The target is the chaperone modulator CbpM from Gammaproteobacteria.

Target sequence: MADEFEVTFTVTEFCRYVGISHDELQEIVGLGVVEPKKTQTTEWCFDHEALCVVRRATQLHRELDLDWSGIAVALTLMGNIEQLRDENQRLRRQLRRFLTDRPAS

Starting binder: SLPAHIKLLRMRSRKEIVKYARKYVKYKYPEITDEDEIDRRVSRHAEALMDARKILRFRYGLPDDDDDD

Modelled complex:
């Protein structure tokens, strides 16, 4: 299932690779840009899905010269659009299946 | 049966990572049928998996990875 890709990274590994400070990561998490996993109560960890999100965030940060608050708003809106698009496609697929699987009645 | 970090480290090429990312996207989001949207998601996840592999190589003290010899 999903645990087939269950690889997680510490805060230090994540920050080092992405090139942000621990304070910036705290800000990004506090703004809701990325949500860490807590397998123990004392430390955050991140998976490859978090890498996807932060790659987009750091790209926007560099390319558009947006502060983290602006990036958080942009990513939230982009996520809302993706969610609505996915739901729309799901409903259209159900309708198409209904129409194509529908007996000639 | 292999741990996920070992599977990822064994992937030697971008093509292998892209294939795996496509399986993941289709498994995770079975409702998406638009091929252009699937391709966009696959590209993002493949890039993230390549980054994850680089982090794992650093964690285990492995040399910098050339995708191909």
């Amino acid at each position: 299932m999903a645990d087939e890709f269950e690889v997680t990274f510490t805060v230090t590994e994540f920050c080092r690779y992405v090139g942000i400070s621990h304070d910036e990561l705290q800000e990004i998490v506090g703004l809701g840009v990325v949500e860490p996993k807590k397998t123990q109560t004392t430390e955050w960890c991140f998976d490859h899905e978090a890498l996807c999100v932060v790659r987009r965030a750091t790209q926007l940060h560099r390319e558009l010269d947006l502060d983290w608050s602006g990036i958080a708003v942009a990513l939230t809106l982009m996520g809302n659009i993706e969610q609505l698009r996915d739901e729309n496609q799901r409903l259209r697929r159900q309708l198409r299946r209904f129409l194509t699987d529908r007996p000639a009645s | 049966s292999l741990p996920a970090h070992i599977k990822l480290l064994r992937m030697r090429s971008r093509k292998e990572i892209v294939k795996y990312a496509r399986k993941y996207v289709k498994y995770k989001y079975p409702e998406i049928t638009d091929e252009d949207e699937i391709d966009r998601r696959v590209s993002r996840h493949a890039e993230a998996l390549m980054d994850a592999r680089k982090i794992l190589r650093f964690r285990y003290g492995l040399p910098d990875d050339d995708d191909d010899d």

The site combines an N-terminal loop of the target, bearing F5, V7 and F9, with helical surfaces around Y17, H48 and D86. The 69-residue binder meets it mainly through its third helix. Residues belong to the binder unless marked as the target's, and the best design so far is called the incumbent. All structures and binding effects here come from computer prediction, not laboratory experiment.

## Design 1: Y29N/P30D/E37D

Y29 grazes target E49, P30 has no steady contact, and E37 pairs with target R85 while lying near target D86. Predicted affinity stays about level, so the starting design remains the incumbent. N29 and D30 make no lasting contacts, and the shorter D37 loses the salt bridge, which therefore seems dispensable.

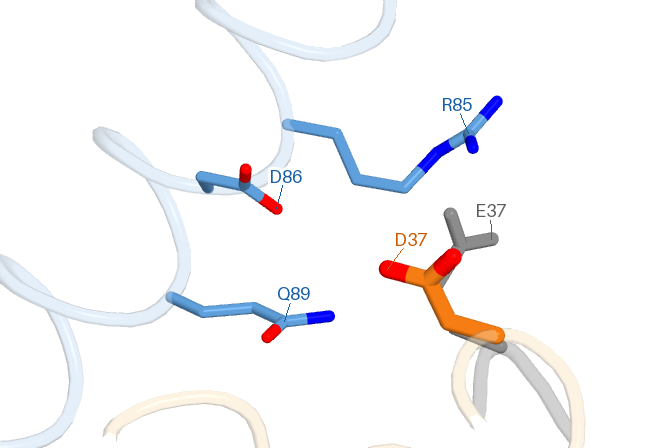
E37D near target R85, D86 and Q89, with the old side chain gray, the new one orange and target residues blue. Throughout, dashed lines are the polar contacts of just the one model drawn; the text goes by what most predictions agree on, which may be fewer bonds.

## Design 2: P30K/R59K

P30 is free of the target, while R59 binds the backbone of target T8 and pairs with target E13. According to the model, the mutations decrease binding. No reliable pose emerges. Lysine keeps the charge but may not reach both partners as arginine's branched tip does.

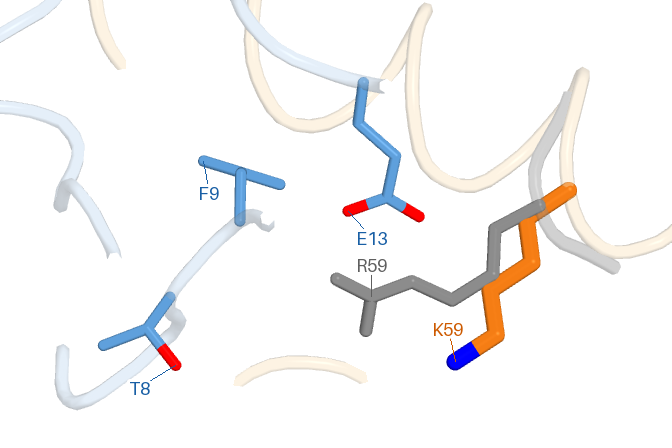
R59K overlaid on the incumbent's pose, with target T8, F9 and E13.

## Design 3: E31W/D34S/I55S

The backbone of E31 hydrogen-bonds to target R93, D34 brushes target Q89, and I55 nestles among target F9, E13, Y17 and L51. Predicted binding deteriorates, and the binder's placement becomes uncertain. Small, polar serine probably leaves that largely hydrophobic pocket unfilled.

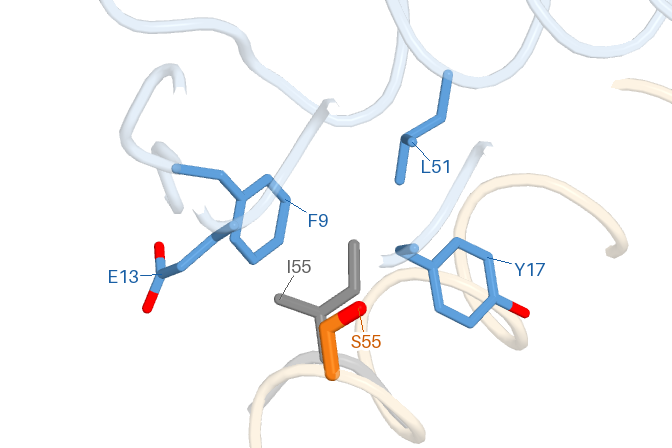
I55S overlaid on the incumbent's pose, with target F9, E13, Y17 and L51.

## Design 4: Y27T/E31T/A48K

Y27 touches target M1, E31 bonds to target R93, and A48 sits against target L51 and C52. Computed affinity falls relative to the incumbent. The model finds no convincing complex, perhaps because lysine is too long for the space alanine occupies.

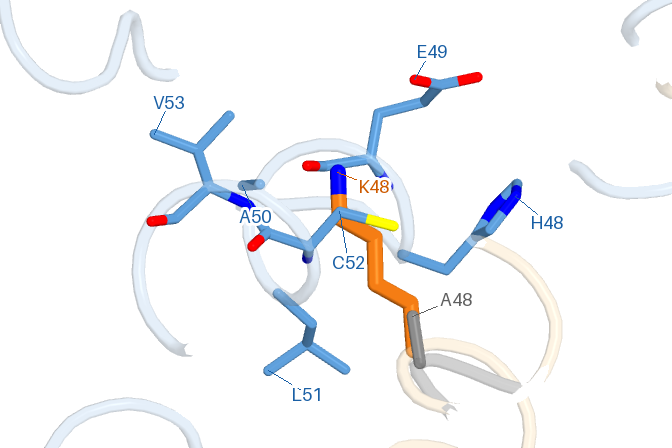
A48K overlaid on the incumbent's pose, with target H48, L51 and C52.

## Design 5: H5F/Y20W/D51H

H5 contacts target V7, and Y20 lies on target E4 and F5. D51 hydrogen-bonds to target Y17 and forms a salt bridge with target R55. The model predicts weaker binding and cannot settle on a pose. Histidine lacks the negative charge that suits the arginine, one plausible cause among three.

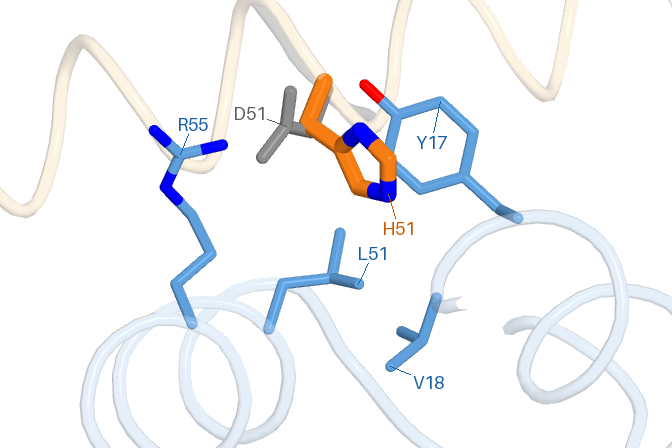
D51H overlaid on the incumbent's pose, with target Y17, L51 and R55.

## Design 6: Y20R/D51E/L56I

Y20 covers target F5, D51 links target Y17 and R55, and L56 rests on target V7 and F9. Modelled binding worsens, with no dependable pose. Glutamate and isoleucine preserve charge and hydrophobicity, respectively, so their shapes or the missing ring at 20 may be responsible.

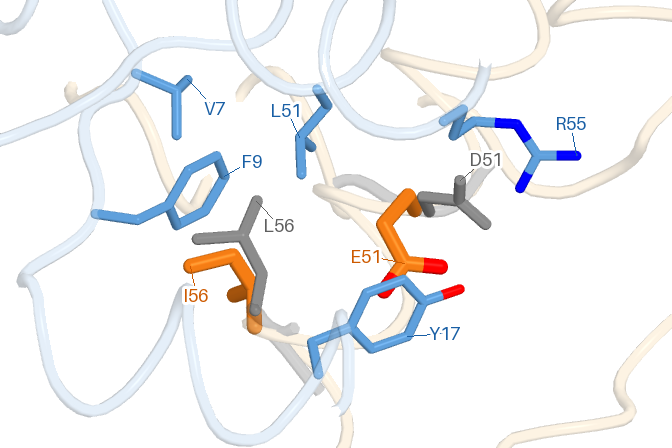
D51E/L56I overlaid on the incumbent's pose, with target V7, F9, Y17 and R55.

## Design 7: L49I/I55V

L49 leans on target H48, and I55 fills the pocket beside target F9. For this variant, predicted affinity drops and the docking is uncertain. Valine may underfill the pocket, while isoleucine adds β-branching, a fork near the backbone that helices tolerate less well.

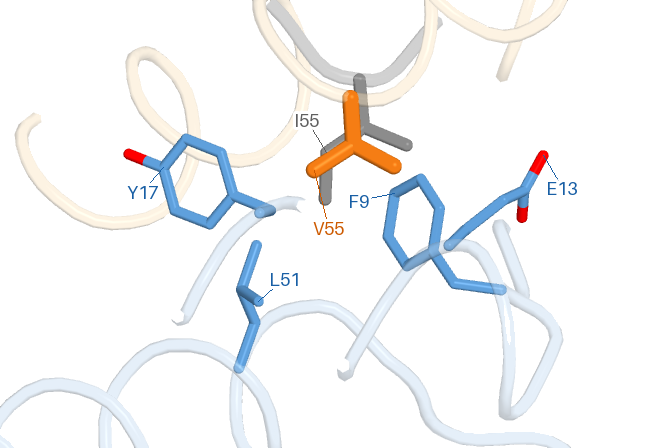
I55V with target F9, E13, Y17 and L51.

## Design 8: H45L/A48T/D51E

H45 touches target E49, A48 meets target L51 and C52, and D51 holds target Y17 and R55. According to the model, binding decreases, leaving the pose in doubt. Leucine's side chain cannot hydrogen-bond, and the other two mutations add bulk that may crowd the interface.

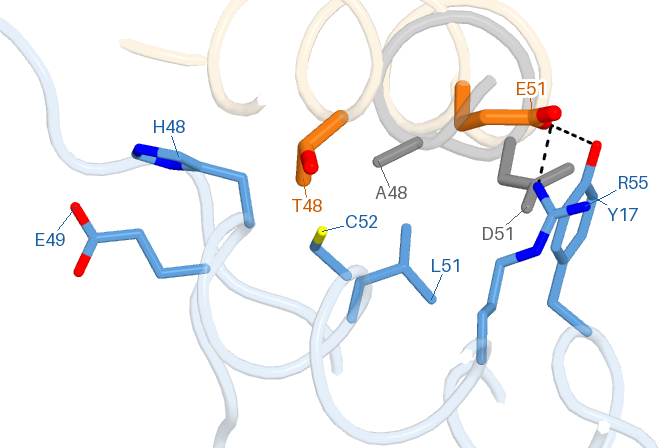
D51E/A48T with target Y17, L51, C52 and R55.

## Design 9: R44E/D51N

R44 pairs with target E82 but lies near the like-charged target R56, while D51 pairs with target R55. Predicted binding deteriorates, and no clear arrangement emerges. Both original salt bridges become impossible, which could explain the decline.

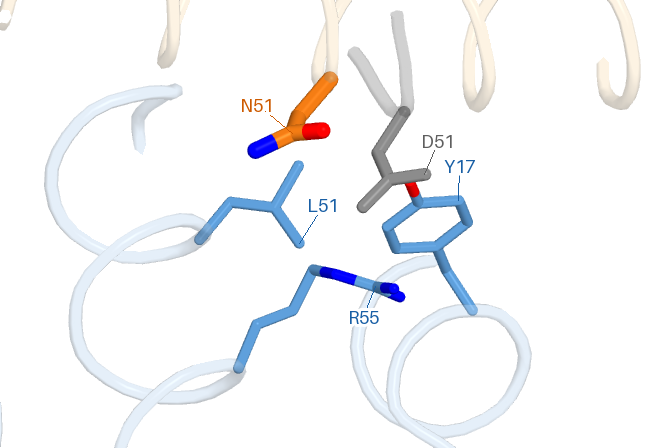
D51N with target Y17, L51 and R55.

## Design 10: Y20I/D51E

Y20 contacts target E4 and F5, and D51 engages target Y17 and R55. Expected affinity falls, without a trustworthy pose. D51E again accompanies a loss, suggesting that the acid's length matters, although it never appears alone.

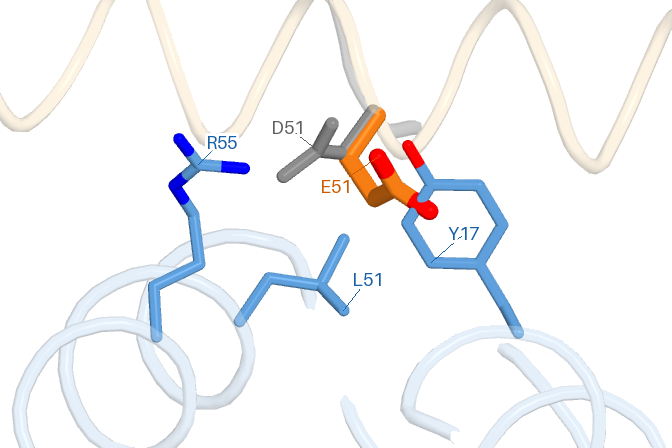
D51E overlaid on the incumbent's pose, with target Y17, L51 and R55.

## Design 11: Y20D/Y24P/L56V

Y20 and Y24 both contact target F5, with Y24 also touching target H48 and bonding to target E49. L56 meets target V7 and F9. The model predicts reduced binding and cannot place the binder firmly. Two rings disappear from around target F5, and proline probably disrupts the second helix.

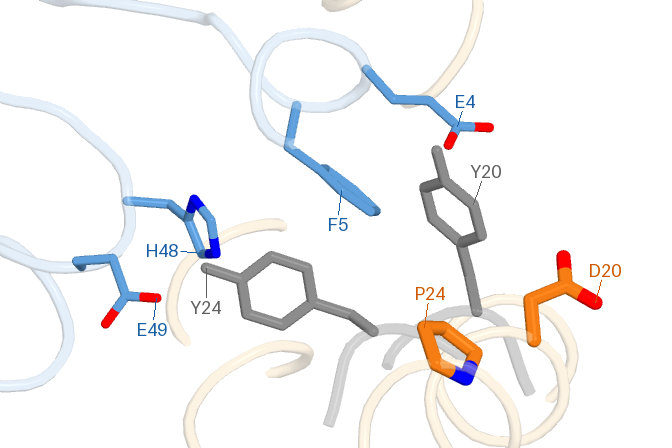
Y24P/Y20D overlaid on the incumbent's pose, with target E4, F5, H48 and E49.

## Design 12: A4Y/L56I/F58D

A4 lies against target F5, L56 against target V7 and F9, and F58 against target R16. Computed binding worsens, and the pose is unresolved. Tyrosine may be too large at 4, while aspartate gives up the broad ring at 58.

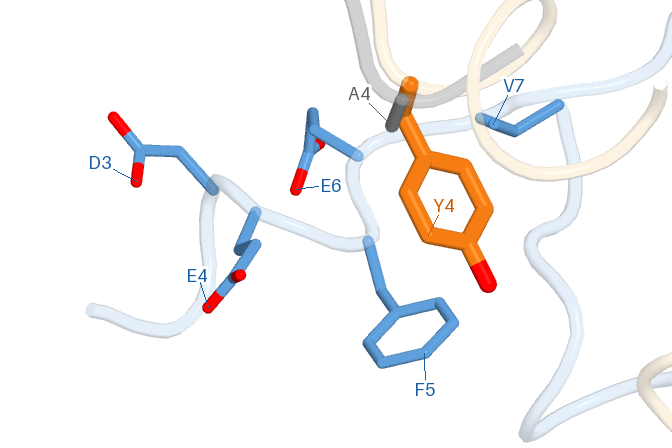
A4Y overlaid on the incumbent's pose, with target E4, F5 and V7.

## Design 13: D51Y/A52F

D51 binds target Y17 and R55, and A52 abuts target F9. Predicted affinity declines, with no credible docking. Two large rings probably overfill this close-fitting region, and the acid is lost too.

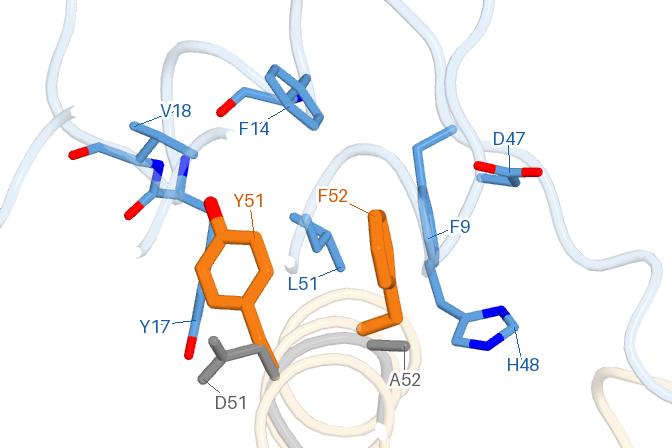
A52F/D51Y overlaid on the incumbent's pose, with target F9, Y17 and L51.

## Design 14: Y24F/I32E/A48K

Y24 hydrogen-bonds to target E49, I32 touches target D86, and A48 faces target L51 and C52. According to the model, binding decreases and the complex is poorly defined. Lysine may again crowd position 48, though the lost hydroxyl or the new acid near target D86 could contribute.

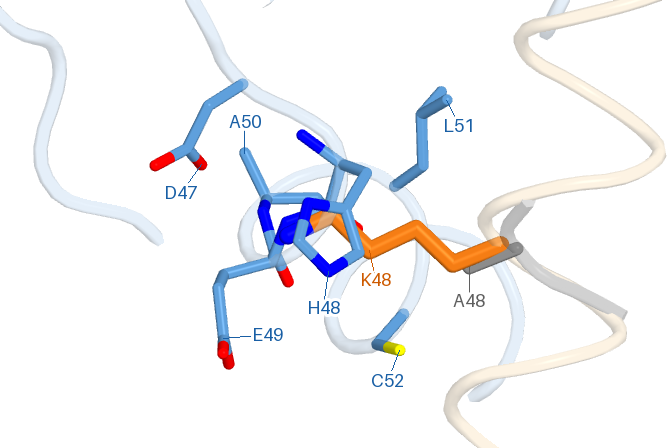
A48K overlaid on the incumbent's pose, with target H48, L51 and C52.

## Design 15: A52P/F58K

A52 contacts target F9, and F58 lies along target R16. Modelled binding deteriorates, with no secure pose. Proline likely kinks the main binding helix, and lysine brings a positive charge toward the arginine.

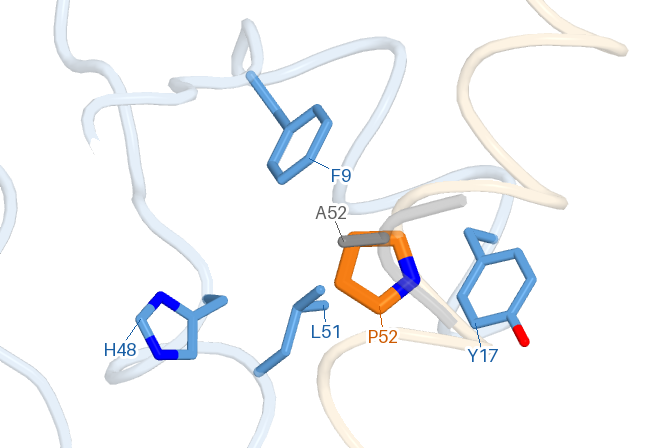
A52P overlaid on the incumbent's pose, with target F9, Y17, H48 and L51.

## Design 16: Y27S/R44F/L49Y

Y27 touches target M1, R44 lies between target R56 and E82, and L49 rests on target H48. Predicted affinity rises sharply, making this the new incumbent.

F44 now packs against target C52. Y49 keeps the contact with target H48 and adds a hydrogen bond to the backbone of target F5, while S27 only skims that residue. A48 now meets target H48, but H5 leaves target V7 and R41 loses its salt bridge to target D86. Trading charge repulsion for hydrophobic packing and securing the target's loop may both help, though their shares cannot be separated.

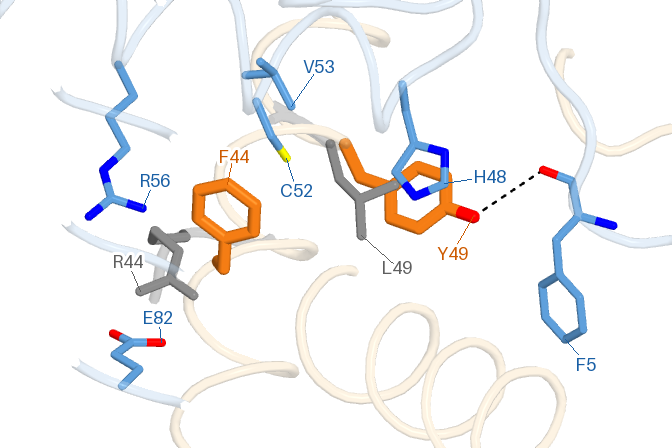
R44F/L49Y with target F5, H48, C52, R56 and E82.

## Design 17: K7A/A48G/I55L

K7 pairs with target E4, A48 contacts target H48, and I55 occupies its pocket. According to the model, these mutations greatly increase binding over design 16, and all are carried forward.

A7 has no steady partner, G48 only lightly touches target H48, L51 and C52, and L55 retains all four of isoleucine's neighbors. S1 gains hydrogen bonds to the backbone of target D3, E4 and E6, while Y24 loses its bond to target E49. Glycine may allow a closer approach than lysine or threonine would, and leucine may fill the pocket without β-branching. No single mutation can be credited.

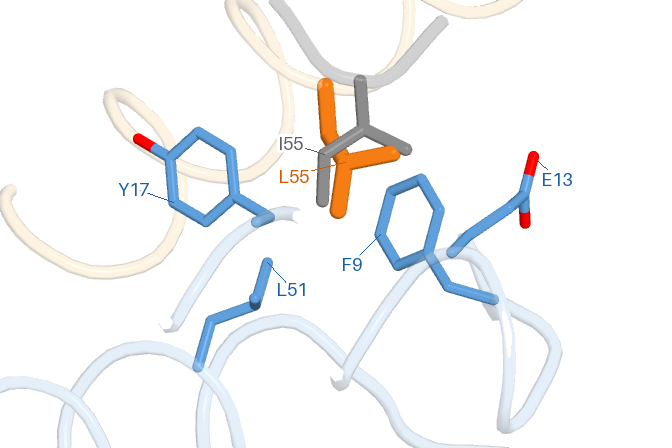
I55L with target F9, E13, Y17 and L51.

## Design 18: K19A/H45N

K19 has no lasting target contact, whereas H45 now hydrogen-bonds to target H48 and touches target E49. Predicted binding improves over design 17, and this becomes the incumbent.

A19 stays clear of the target. N45 keeps the hydrogen bond and packs against target H48, and Y24 regains its bond to target E49. A compact polar side chain may fit better here, although alanine could also help by stabilizing the second helix.

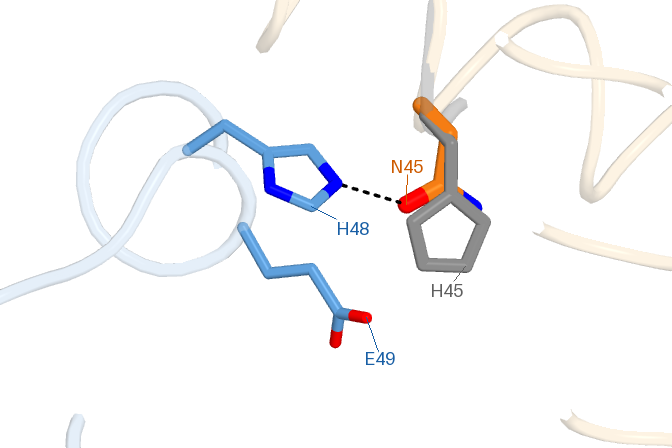
H45N with target H48 and E49.

## Design 19: K26R/D64P

Neither K26 nor D64 contacts the target steadily. Predicted affinity stays about level, so the incumbent is retained. S1 gains a contact with target D3, but both new side chains remain off the interface, which probably explains the lack of effect.

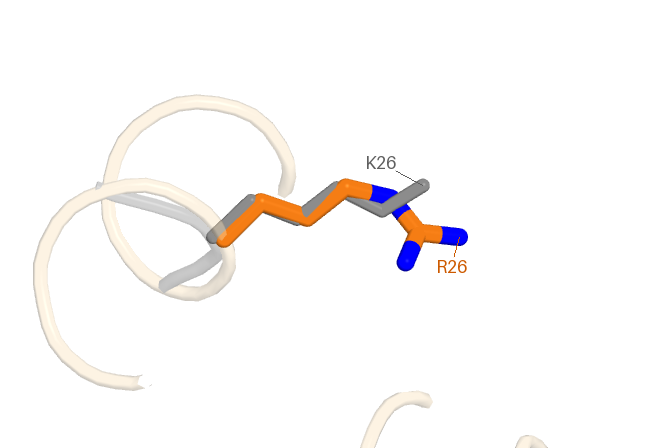
K26R, with no target residue close enough to be drawn.

## What the target wants from a binder

The best overall is design 18, which carries K7A/K19A/Y27S/R44F/H45N/A48G/L49Y/I55L. It has a confidently modelled interface and is predicted to bind far better than the start.

Final sequence: SLPAHIALLRMRSRKEIVAYARKYVKSKYPEITDEDEIDRRVSFNAEGYMDARKLLRFRYGLPDDDDDD

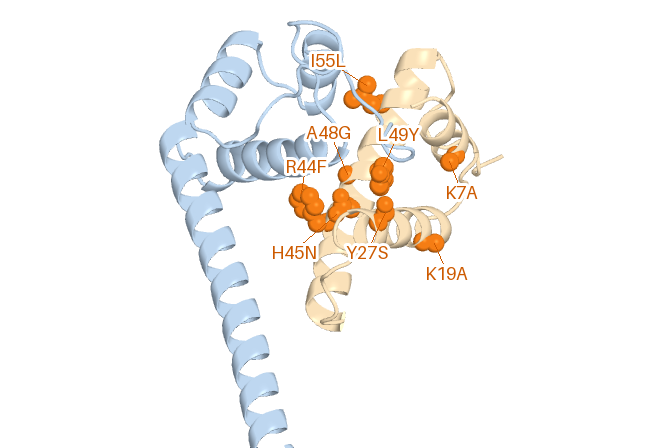
The final complex, with the target pale blue, the binder pale orange and the changed side chains as orange spheres.

The predictions favor a third helix that matches the target in both shape and chemistry. Hydrophobic F44 covers target C52 and V53, L55 fills the pocket of target F9, Y17 and L51, and F58 lies along target R16. Position 48 is best kept tiny, while A52 and L56 fit against target F9.

Polar groups appear to position this helix. N45 bonds to target H48, Y49 to the backbone of target F5, D51 to target Y17 and R55, and R59 to target T8 and E13. From outside the helix, Y20 and Y24 pack around target F5, and S1 binds the neighboring backbone.

The predictions disfavor bulk at 48 or 52, smaller side chains at 55, prolines within helices, and replacement of Y20, D51, L56, F58 or R59. Because every design combines mutations, these preferences remain inferences.